A surface built largely from loops poses a mixed chemical problem, since nonpolar side chains lie among exposed backbone groups and acids that must either find a partner or keep their water. Such a site, on a TfoX N-terminal domain-containing protein from an unclassified Chloroflexota bacterium, was the target of a 113-residue nanobody. All structures and changes in binding described here came from computation, and none was measured.

The target sequence was: MPYNLNLAQRIREILGVRSGLIEKKMFGGVGFLINGNMSCGVLGNDLIVRVGPDRNVSALSQAFAMPFLAPGGKPMAGWVLVALEGLQNDQDLQRWVEQGNEYAQSLPEKK

The starting nanobody was: QVQLVESGGGLVQPGRSLRLSCAASGYTVSTYSNAWYRQAPGKQRELVASIFSVGLTAYADSVKGRFTISRDNGKNTVYLQMNSLKPEDTAVYYCNVFGNAYWGQGTQVTVSS

Residues were numbered sequentially along each chain, not by an antibody convention. Each variant was made from, and compared with, the best design so far, called the incumbent.

Tyr32Arg, in the nanobody's CDR1, came out ahead in the prediction. The tyrosine had made no steady contact, whereas the arginine lay against Glu85 on a target helix and formed a salt bridge with it. This charge pairing probably outweighed the loss of contact between framework Leu47 and target Met66. The variant became the incumbent.

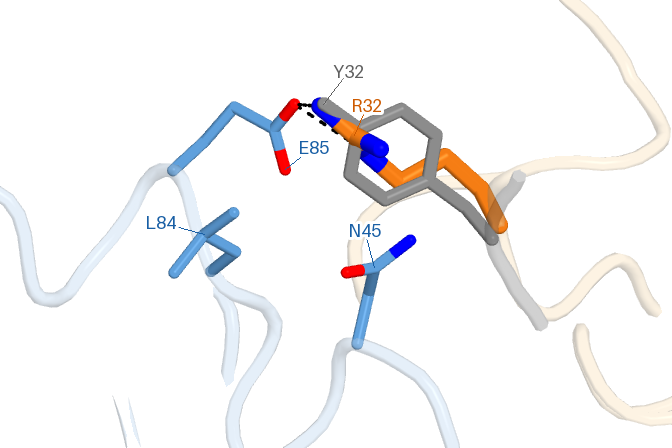
Tyr32Arg near target Asn45, Leu84 and Glu85, with the old side chain in gray, the new one in orange and target residues in blue. These views use one predicted model apiece and draw its polar contacts as dashes; only those that persist from model to model count as bonds in the text.

Phe98Gly, in CDR3, made no appreciable predicted difference. The ring had rested on target Phe64, Ala83 and Glu85, while glycine only grazed the first two. New contacts from nanobody Tyr27 to Glu85 and from Tyr102 to Phe64 may have compensated. The incumbent kept Phe98.

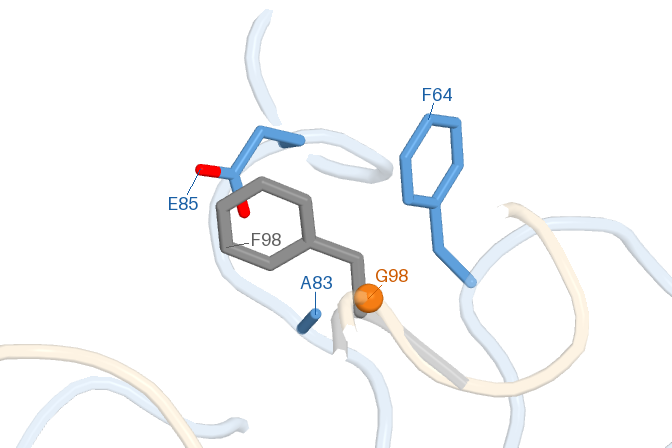
Phe98Gly with target Phe64, Ala83 and Glu85.

The CDR2 mutation Val54Asn gave a predicted gain and was carried forward. Valine had brushed target Met1, Gly28, Leu43 and Gly44, and asparagine was just as loosely engaged, exchanging Met1 for Pro2 and Phe27. An amide may suit these glycine-containing loops, but the contacts did not explain the gain.

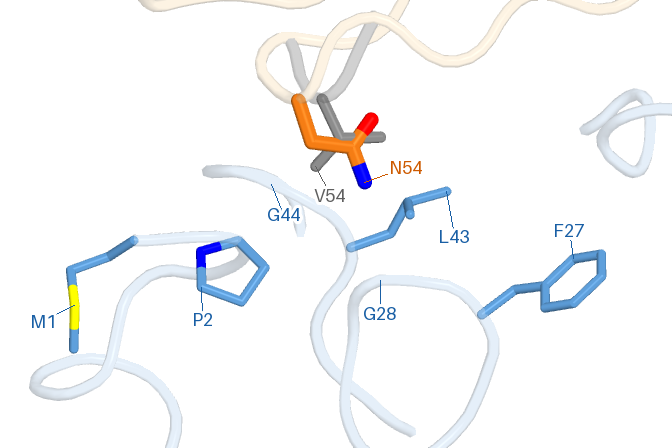
Val54Asn with target Met1, Pro2, Phe27, Gly28, Leu43 and Gly44.

Ser33Lys, in CDR1, was expected to hurt greatly and was discarded. Serine had hydrogen-bonded to target Asp46, and with lysine the nanobody could not be placed reliably. Although its charge complemented the aspartate, lysine was probably too long for a space that suited a hydroxyl.

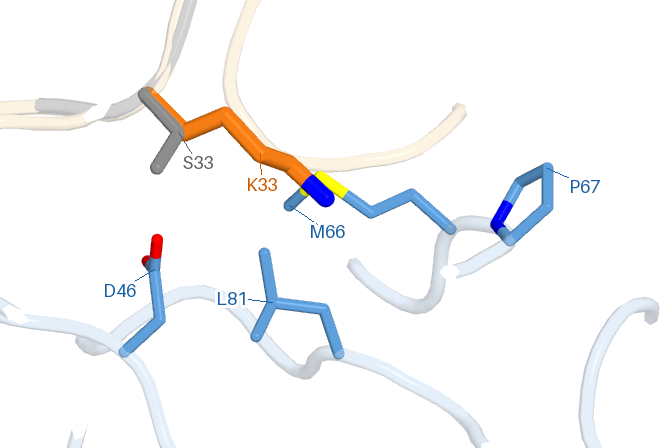
Ser33Lys, overlaid on the earlier pose, with target Asp46, Met66, Pro67 and Leu81.

Phe52Pro, in CDR2, came out far behind in the prediction. Phenylalanine had covered a hydrophobic patch of target Leu43, Phe68, Pro71 and Leu81, none of which proline steadily reached. Nanobody Leu47 also left target Pro67, and Asn100 lost its backbone bond to target Ala65. New hydrogen bonds from nanobody Ser53 to Leu43 and Asp46, and a salt bridge from its Asp61 to target Lys74, apparently could not make up for this. Phe52 stayed.

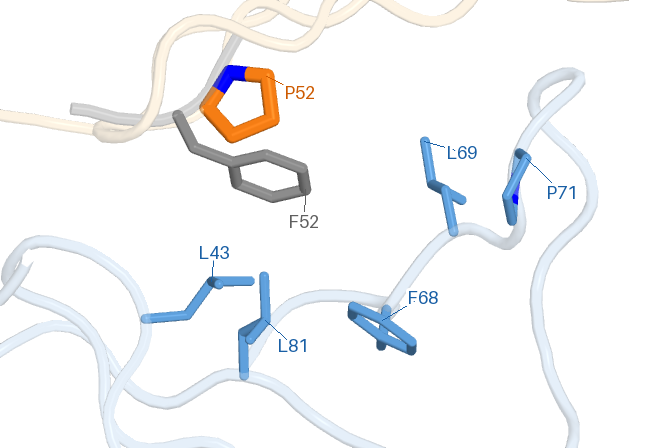
Phe52Pro with target Leu43, Phe68, Leu69, Pro71 and Leu81.

Ala58Asn, further along CDR2, brought a predicted loss and was dropped. Asparagine preserved alanine's contact with target Leu69 and added a hydrogen bond to its backbone, while framework Asp61 and Lys64 gained bonds to the backbone of target Gly73 and Pro71. However, nanobody Phe52 lost touch with target Phe68, suggesting that the larger residue won polar contacts at the expense of nonpolar fit.

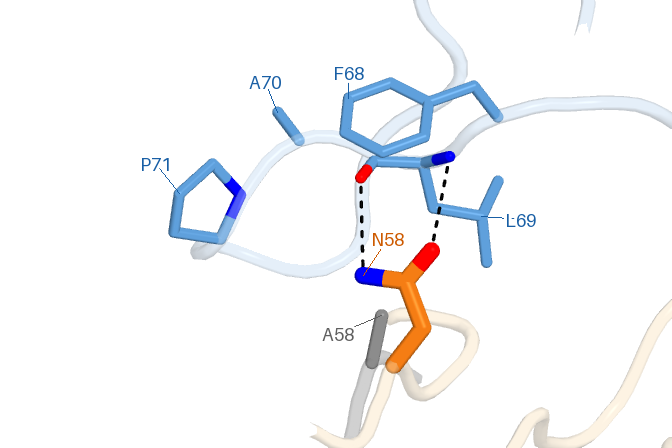
Ala58Asn with target Phe68, Leu69, Ala70 and Pro71.

With Ala101Gly, in CDR3, the predicted loss was large. Alanine's methyl group had sat against target Phe64, and without it no dependable pose emerged. Glycine both removed that contact and may have loosened the loop, so alanine was retained.

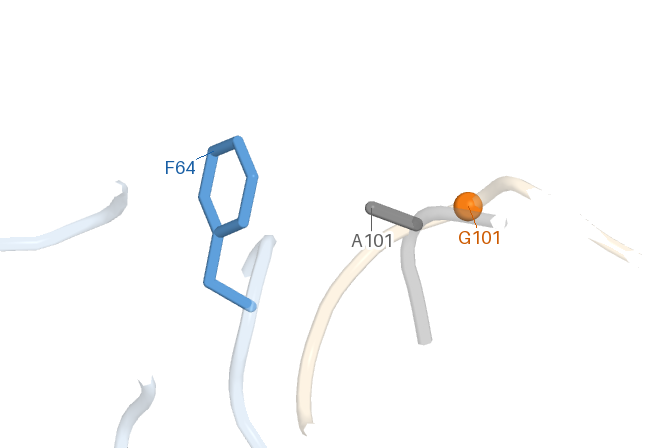
Ala101Gly, overlaid on the earlier pose, with target Phe64.

Ala101Pro was expected to hurt severely and was likewise set aside. The complex again became uncertain, although proline offered nonpolar carbon for target Phe64. Its ring restricts the backbone and removes the amide hydrogen, which this part of the loop may not have tolerated.

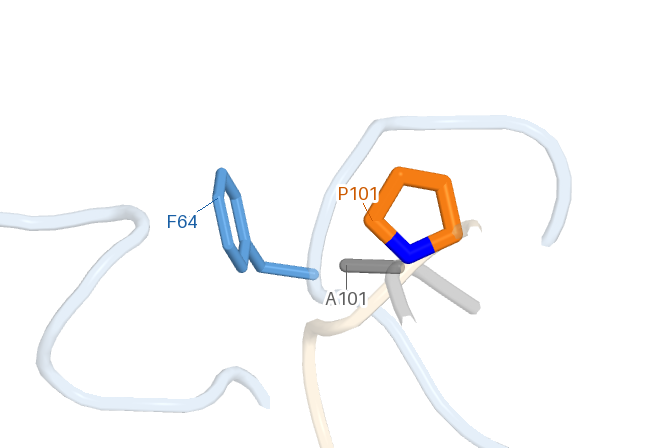
Ala101Pro, overlaid on the earlier pose, with target Phe64.

Ala101Met came out ahead in the prediction and became the incumbent. Methionine maintained the contact with target Phe64 and extended it to Ala63. A flexible nonpolar chain could plausibly cover more of this loop while leaving the nanobody's backbone undisturbed.

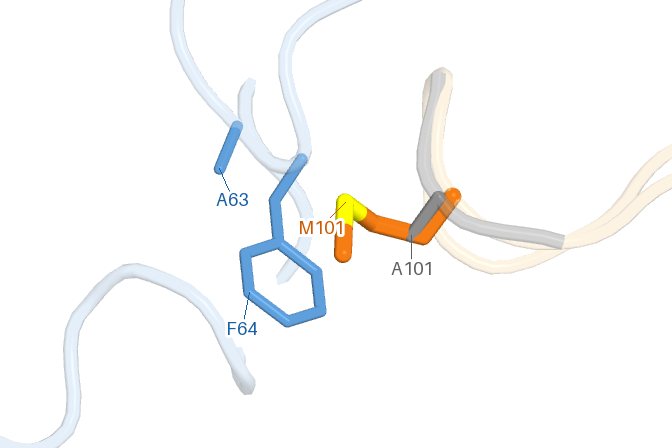
Ala101Met with target Ala63 and Phe64.

Met101Asp produced a large predicted loss, so methionine remained. The fit against target Ala63 and Phe64 gave way to an unresolved pose. Burying a carboxylate against nonpolar side chains would cost hydration with little in return.

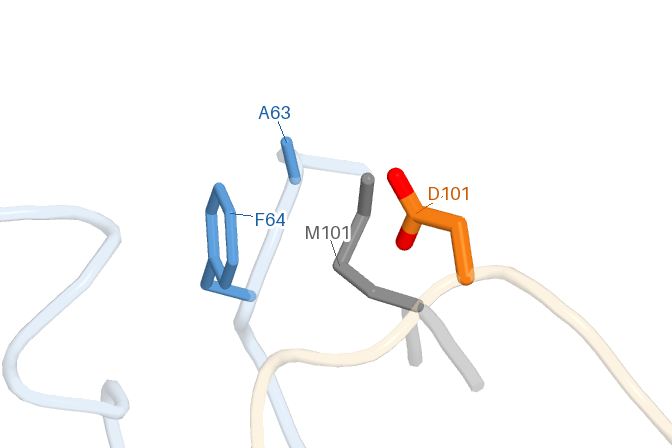
Met101Asp, overlaid on the earlier pose, with target Ala63 and Phe64.

Next door in CDR3, Asn100Thr fell far behind in the prediction and was not kept. Asparagine had hydrogen-bonded to the backbone of target Leu60, Gln62 and Phe64, rested on Ala63, and paired its own backbone with that of Ala65. Threonine yielded no trustworthy pose, perhaps because its branched shape fitted this turn poorly.

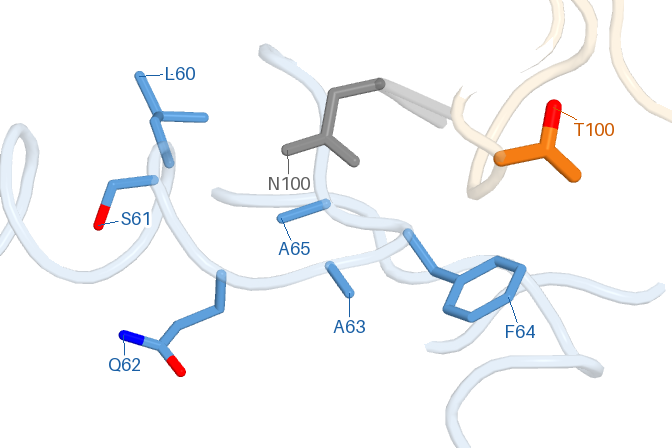
Asn100Thr, overlaid on the earlier pose, with target residues Leu60 through Ala65.

Asn100Pro left the prediction essentially level, and Asn100 stayed. Proline only skimmed the target from Leu60 to Ala65, giving up the hydrogen bonds, while nanobody Phe98 gained contact with target Ala83. Those bonds were therefore not indispensable in the model. Proline may have compensated by holding the loop in a suitable shape.

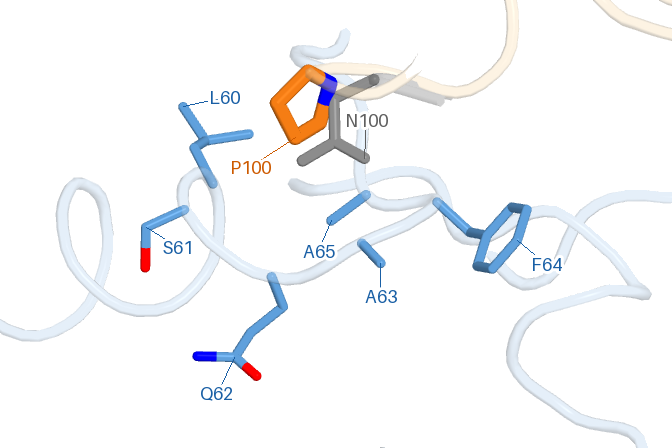
Asn100Pro with target residues Leu60 through Ala65.

The CDR3 pair Phe98Ser/Asn100Asp was expected to hurt greatly and was discarded. It removed the ring from target Phe64 and Glu85 and replaced the amide facing the target backbone with a charge, leaving no credible pose. Aspartate cannot donate to backbone carbonyls as asparagine can, but neither mutation was tested alone.

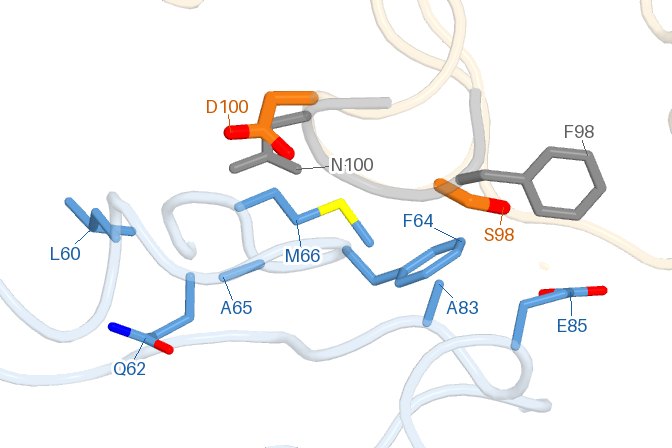
Phe98Ser/Asn100Asp, overlaid on the earlier pose, with target Leu60, Gln62, Phe64, Ala65, Met66, Ala83 and Glu85.

Gly55Ile, in CDR2, came out behind in the prediction, and glycine was retained. Neither residue engaged the target steadily, so the contacts offered no explanation. The turn may have needed a backbone conformation that is easier for glycine.

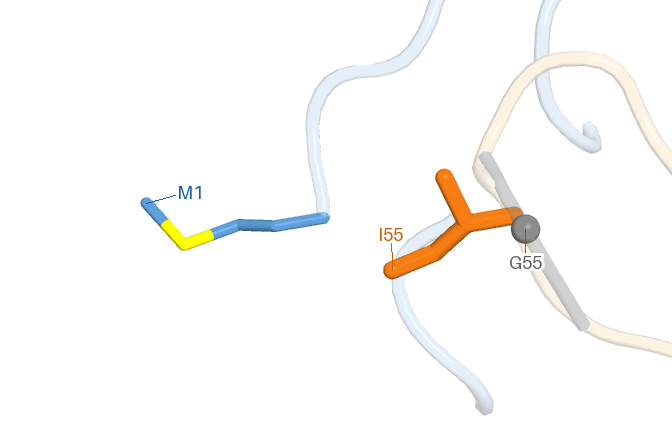
Gly55Ile with target Met1.

Phe52Tyr/Ala58Gly, both in CDR2, gave a predicted gain. Tyrosine preserved the ring's contacts with target Leu43, Phe68 and Leu81 and added a hydrogen bond to the Leu69 backbone. Glycine gave up alanine's firmer contact with Leu69, merely brushing it and Ala70. The smaller residue may have made room for the hydroxyl, but the contributions could not be separated. Both mutations entered the incumbent.

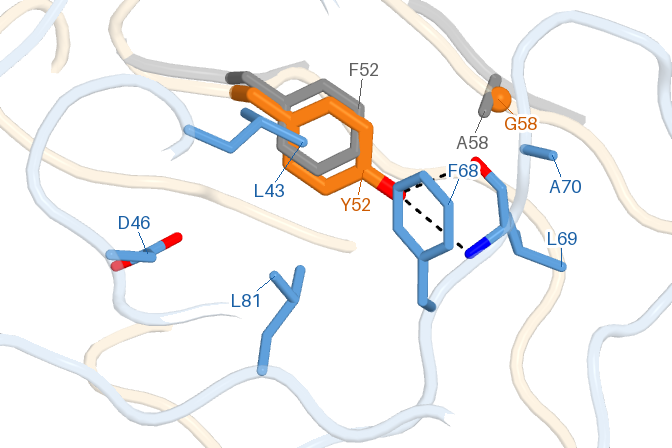
Phe52Tyr/Ala58Gly with target Leu43, Asp46, Phe68, Leu69, Ala70 and Leu81.

For Gly99Ile/Asn100Ile, in CDR3, the predicted loss was large. Gly99 had lightly touched target Phe64, Ala65, Met66 and Ala83, whereas Ile99 lay against Glu85, and Ile100 kept none of asparagine's contacts. Nanobody Phe98 shifted from Phe64 and Glu85 to Asp46, Met66 and Leu81, and Met101 left Ala63. The adjacent branched residues seemed to have displaced the loop, and the pair was dropped.

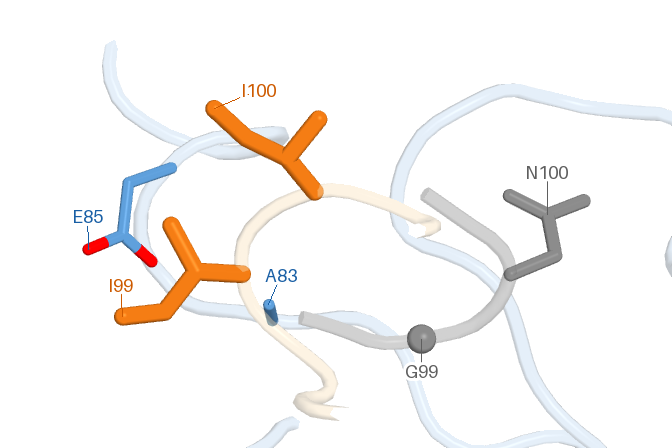
Gly99Ile/Asn100Ile, with the old nanobody overlaid on the new pose, beside target Ala83 and Glu85.

Tyr52Leu, in CDR2, was expected neither to help nor to hurt, and tyrosine stayed. Leucine held on to target Leu43 but lost Phe68, Leu81 and the bond to Leu69, while nanobody Asn54 settled against target Gly44. A sizeable aliphatic chain apparently sufficed here, which cautioned against crediting the earlier gain to the hydroxyl alone.

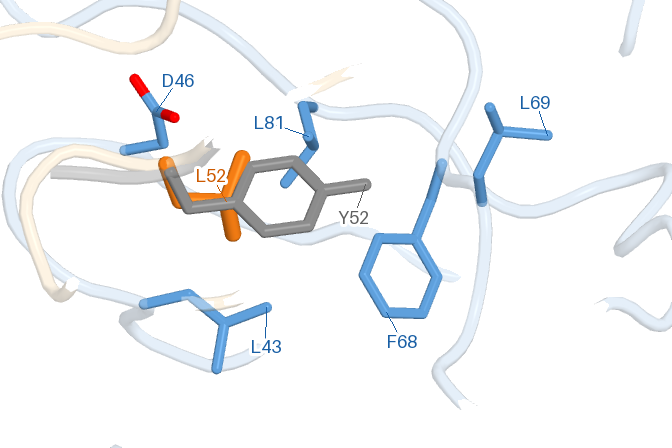
Tyr52Leu with target Leu43, Asp46, Phe68, Leu69 and Leu81.

Gly58Tyr/Phe98His, spanning CDR2 and CDR3, came out far behind in the prediction and was not adopted. The nanobody took a different pose, with Tyr58 against target Pro67 and Pro75 instead of near Leu69 and Ala70. His98 kept Phe64, lost Glu85, reached Ala65, Met66 and Ala83, and hydrogen-bonded to Asp46. Bulk at position 58 may have forced the shift, although either mutation could have been responsible.

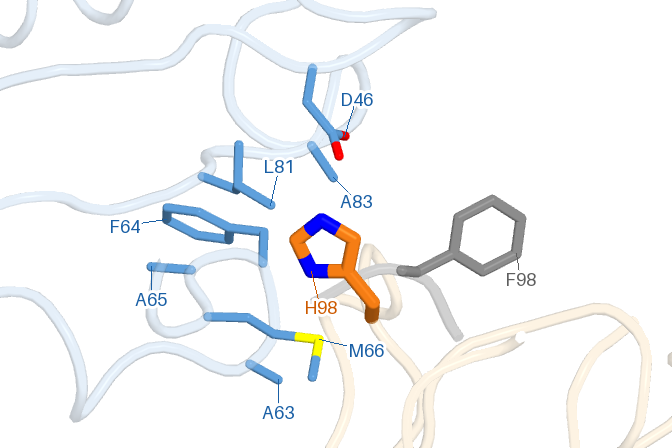
Phe98His with target Asp46, Ala63, Phe64, Ala65, Met66, Leu81 and Ala83.

The best design overall carried Tyr32Arg/Phe52Tyr/Val54Asn/Ala58Gly/Ala101Met. It came out far ahead of the starting nanobody in the prediction, with a confidently modelled interface.

Its sequence was: QVQLVESGGGLVQPGRSLRLSCAASGYTVSTRSNAWYRQAPGKQRELVASIYSNGLTGYADSVKGRFTISRDNGKNTVYLQMNSLKPEDTAVYYCNVFGNMYWGQGTQVTVSS

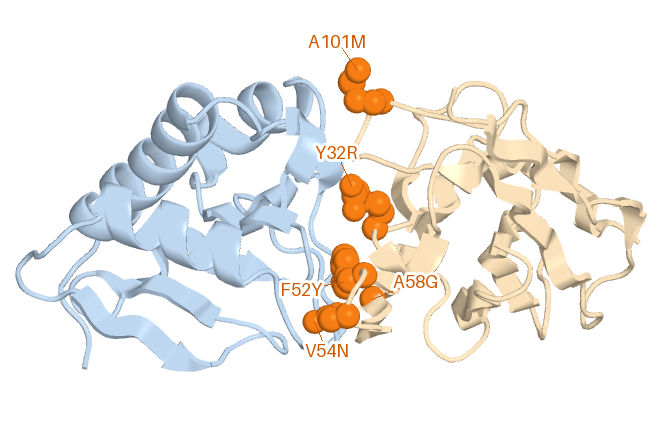
The whole final complex, with the target in pale blue, the nanobody in pale orange and side chains that differ from the start as orange spheres.

Taken together, the predictions favored nonpolar cover for the target's hydrophobic patches. Target Leu43, Phe68 and Leu81 suited an aromatic or leucine side chain at nanobody position 52, and target Ala63 and Phe64 suited methionine at 101. Nanobody Leu47 covered Pro67 and Leu69, Leu56 covered Phe27, and Phe98 covered Phe64 and Glu85, although that ring had proved dispensable when replaced by glycine alone.

Among polar groups, the predictions favored arginine at 32 for target Glu85, a small hydroxyl at 33 for Asp46, and asparagine at 54, which in the final model bonded to the backbone of Phe27. The target's backbone at Leu60, Gln62, Phe64 and Ala65 suited asparagine at 100, with proline a comparable alternative. Nanobody Thr31 and Ser53 added hydrogen bonds to target Asn45, and Lys64 to Gly72 and Gly73.

The predictions also favored keeping glycine at 55 and a small residue at 58. They disfavored lysine at 33, proline at 52, threonine at 100, paired isoleucines at 99 and 100, serine at 98 combined with aspartate at 100, and glycine, proline or aspartate at 101. Added hydrogen bonds were not expected to help when they came at the cost of the existing nonpolar fit.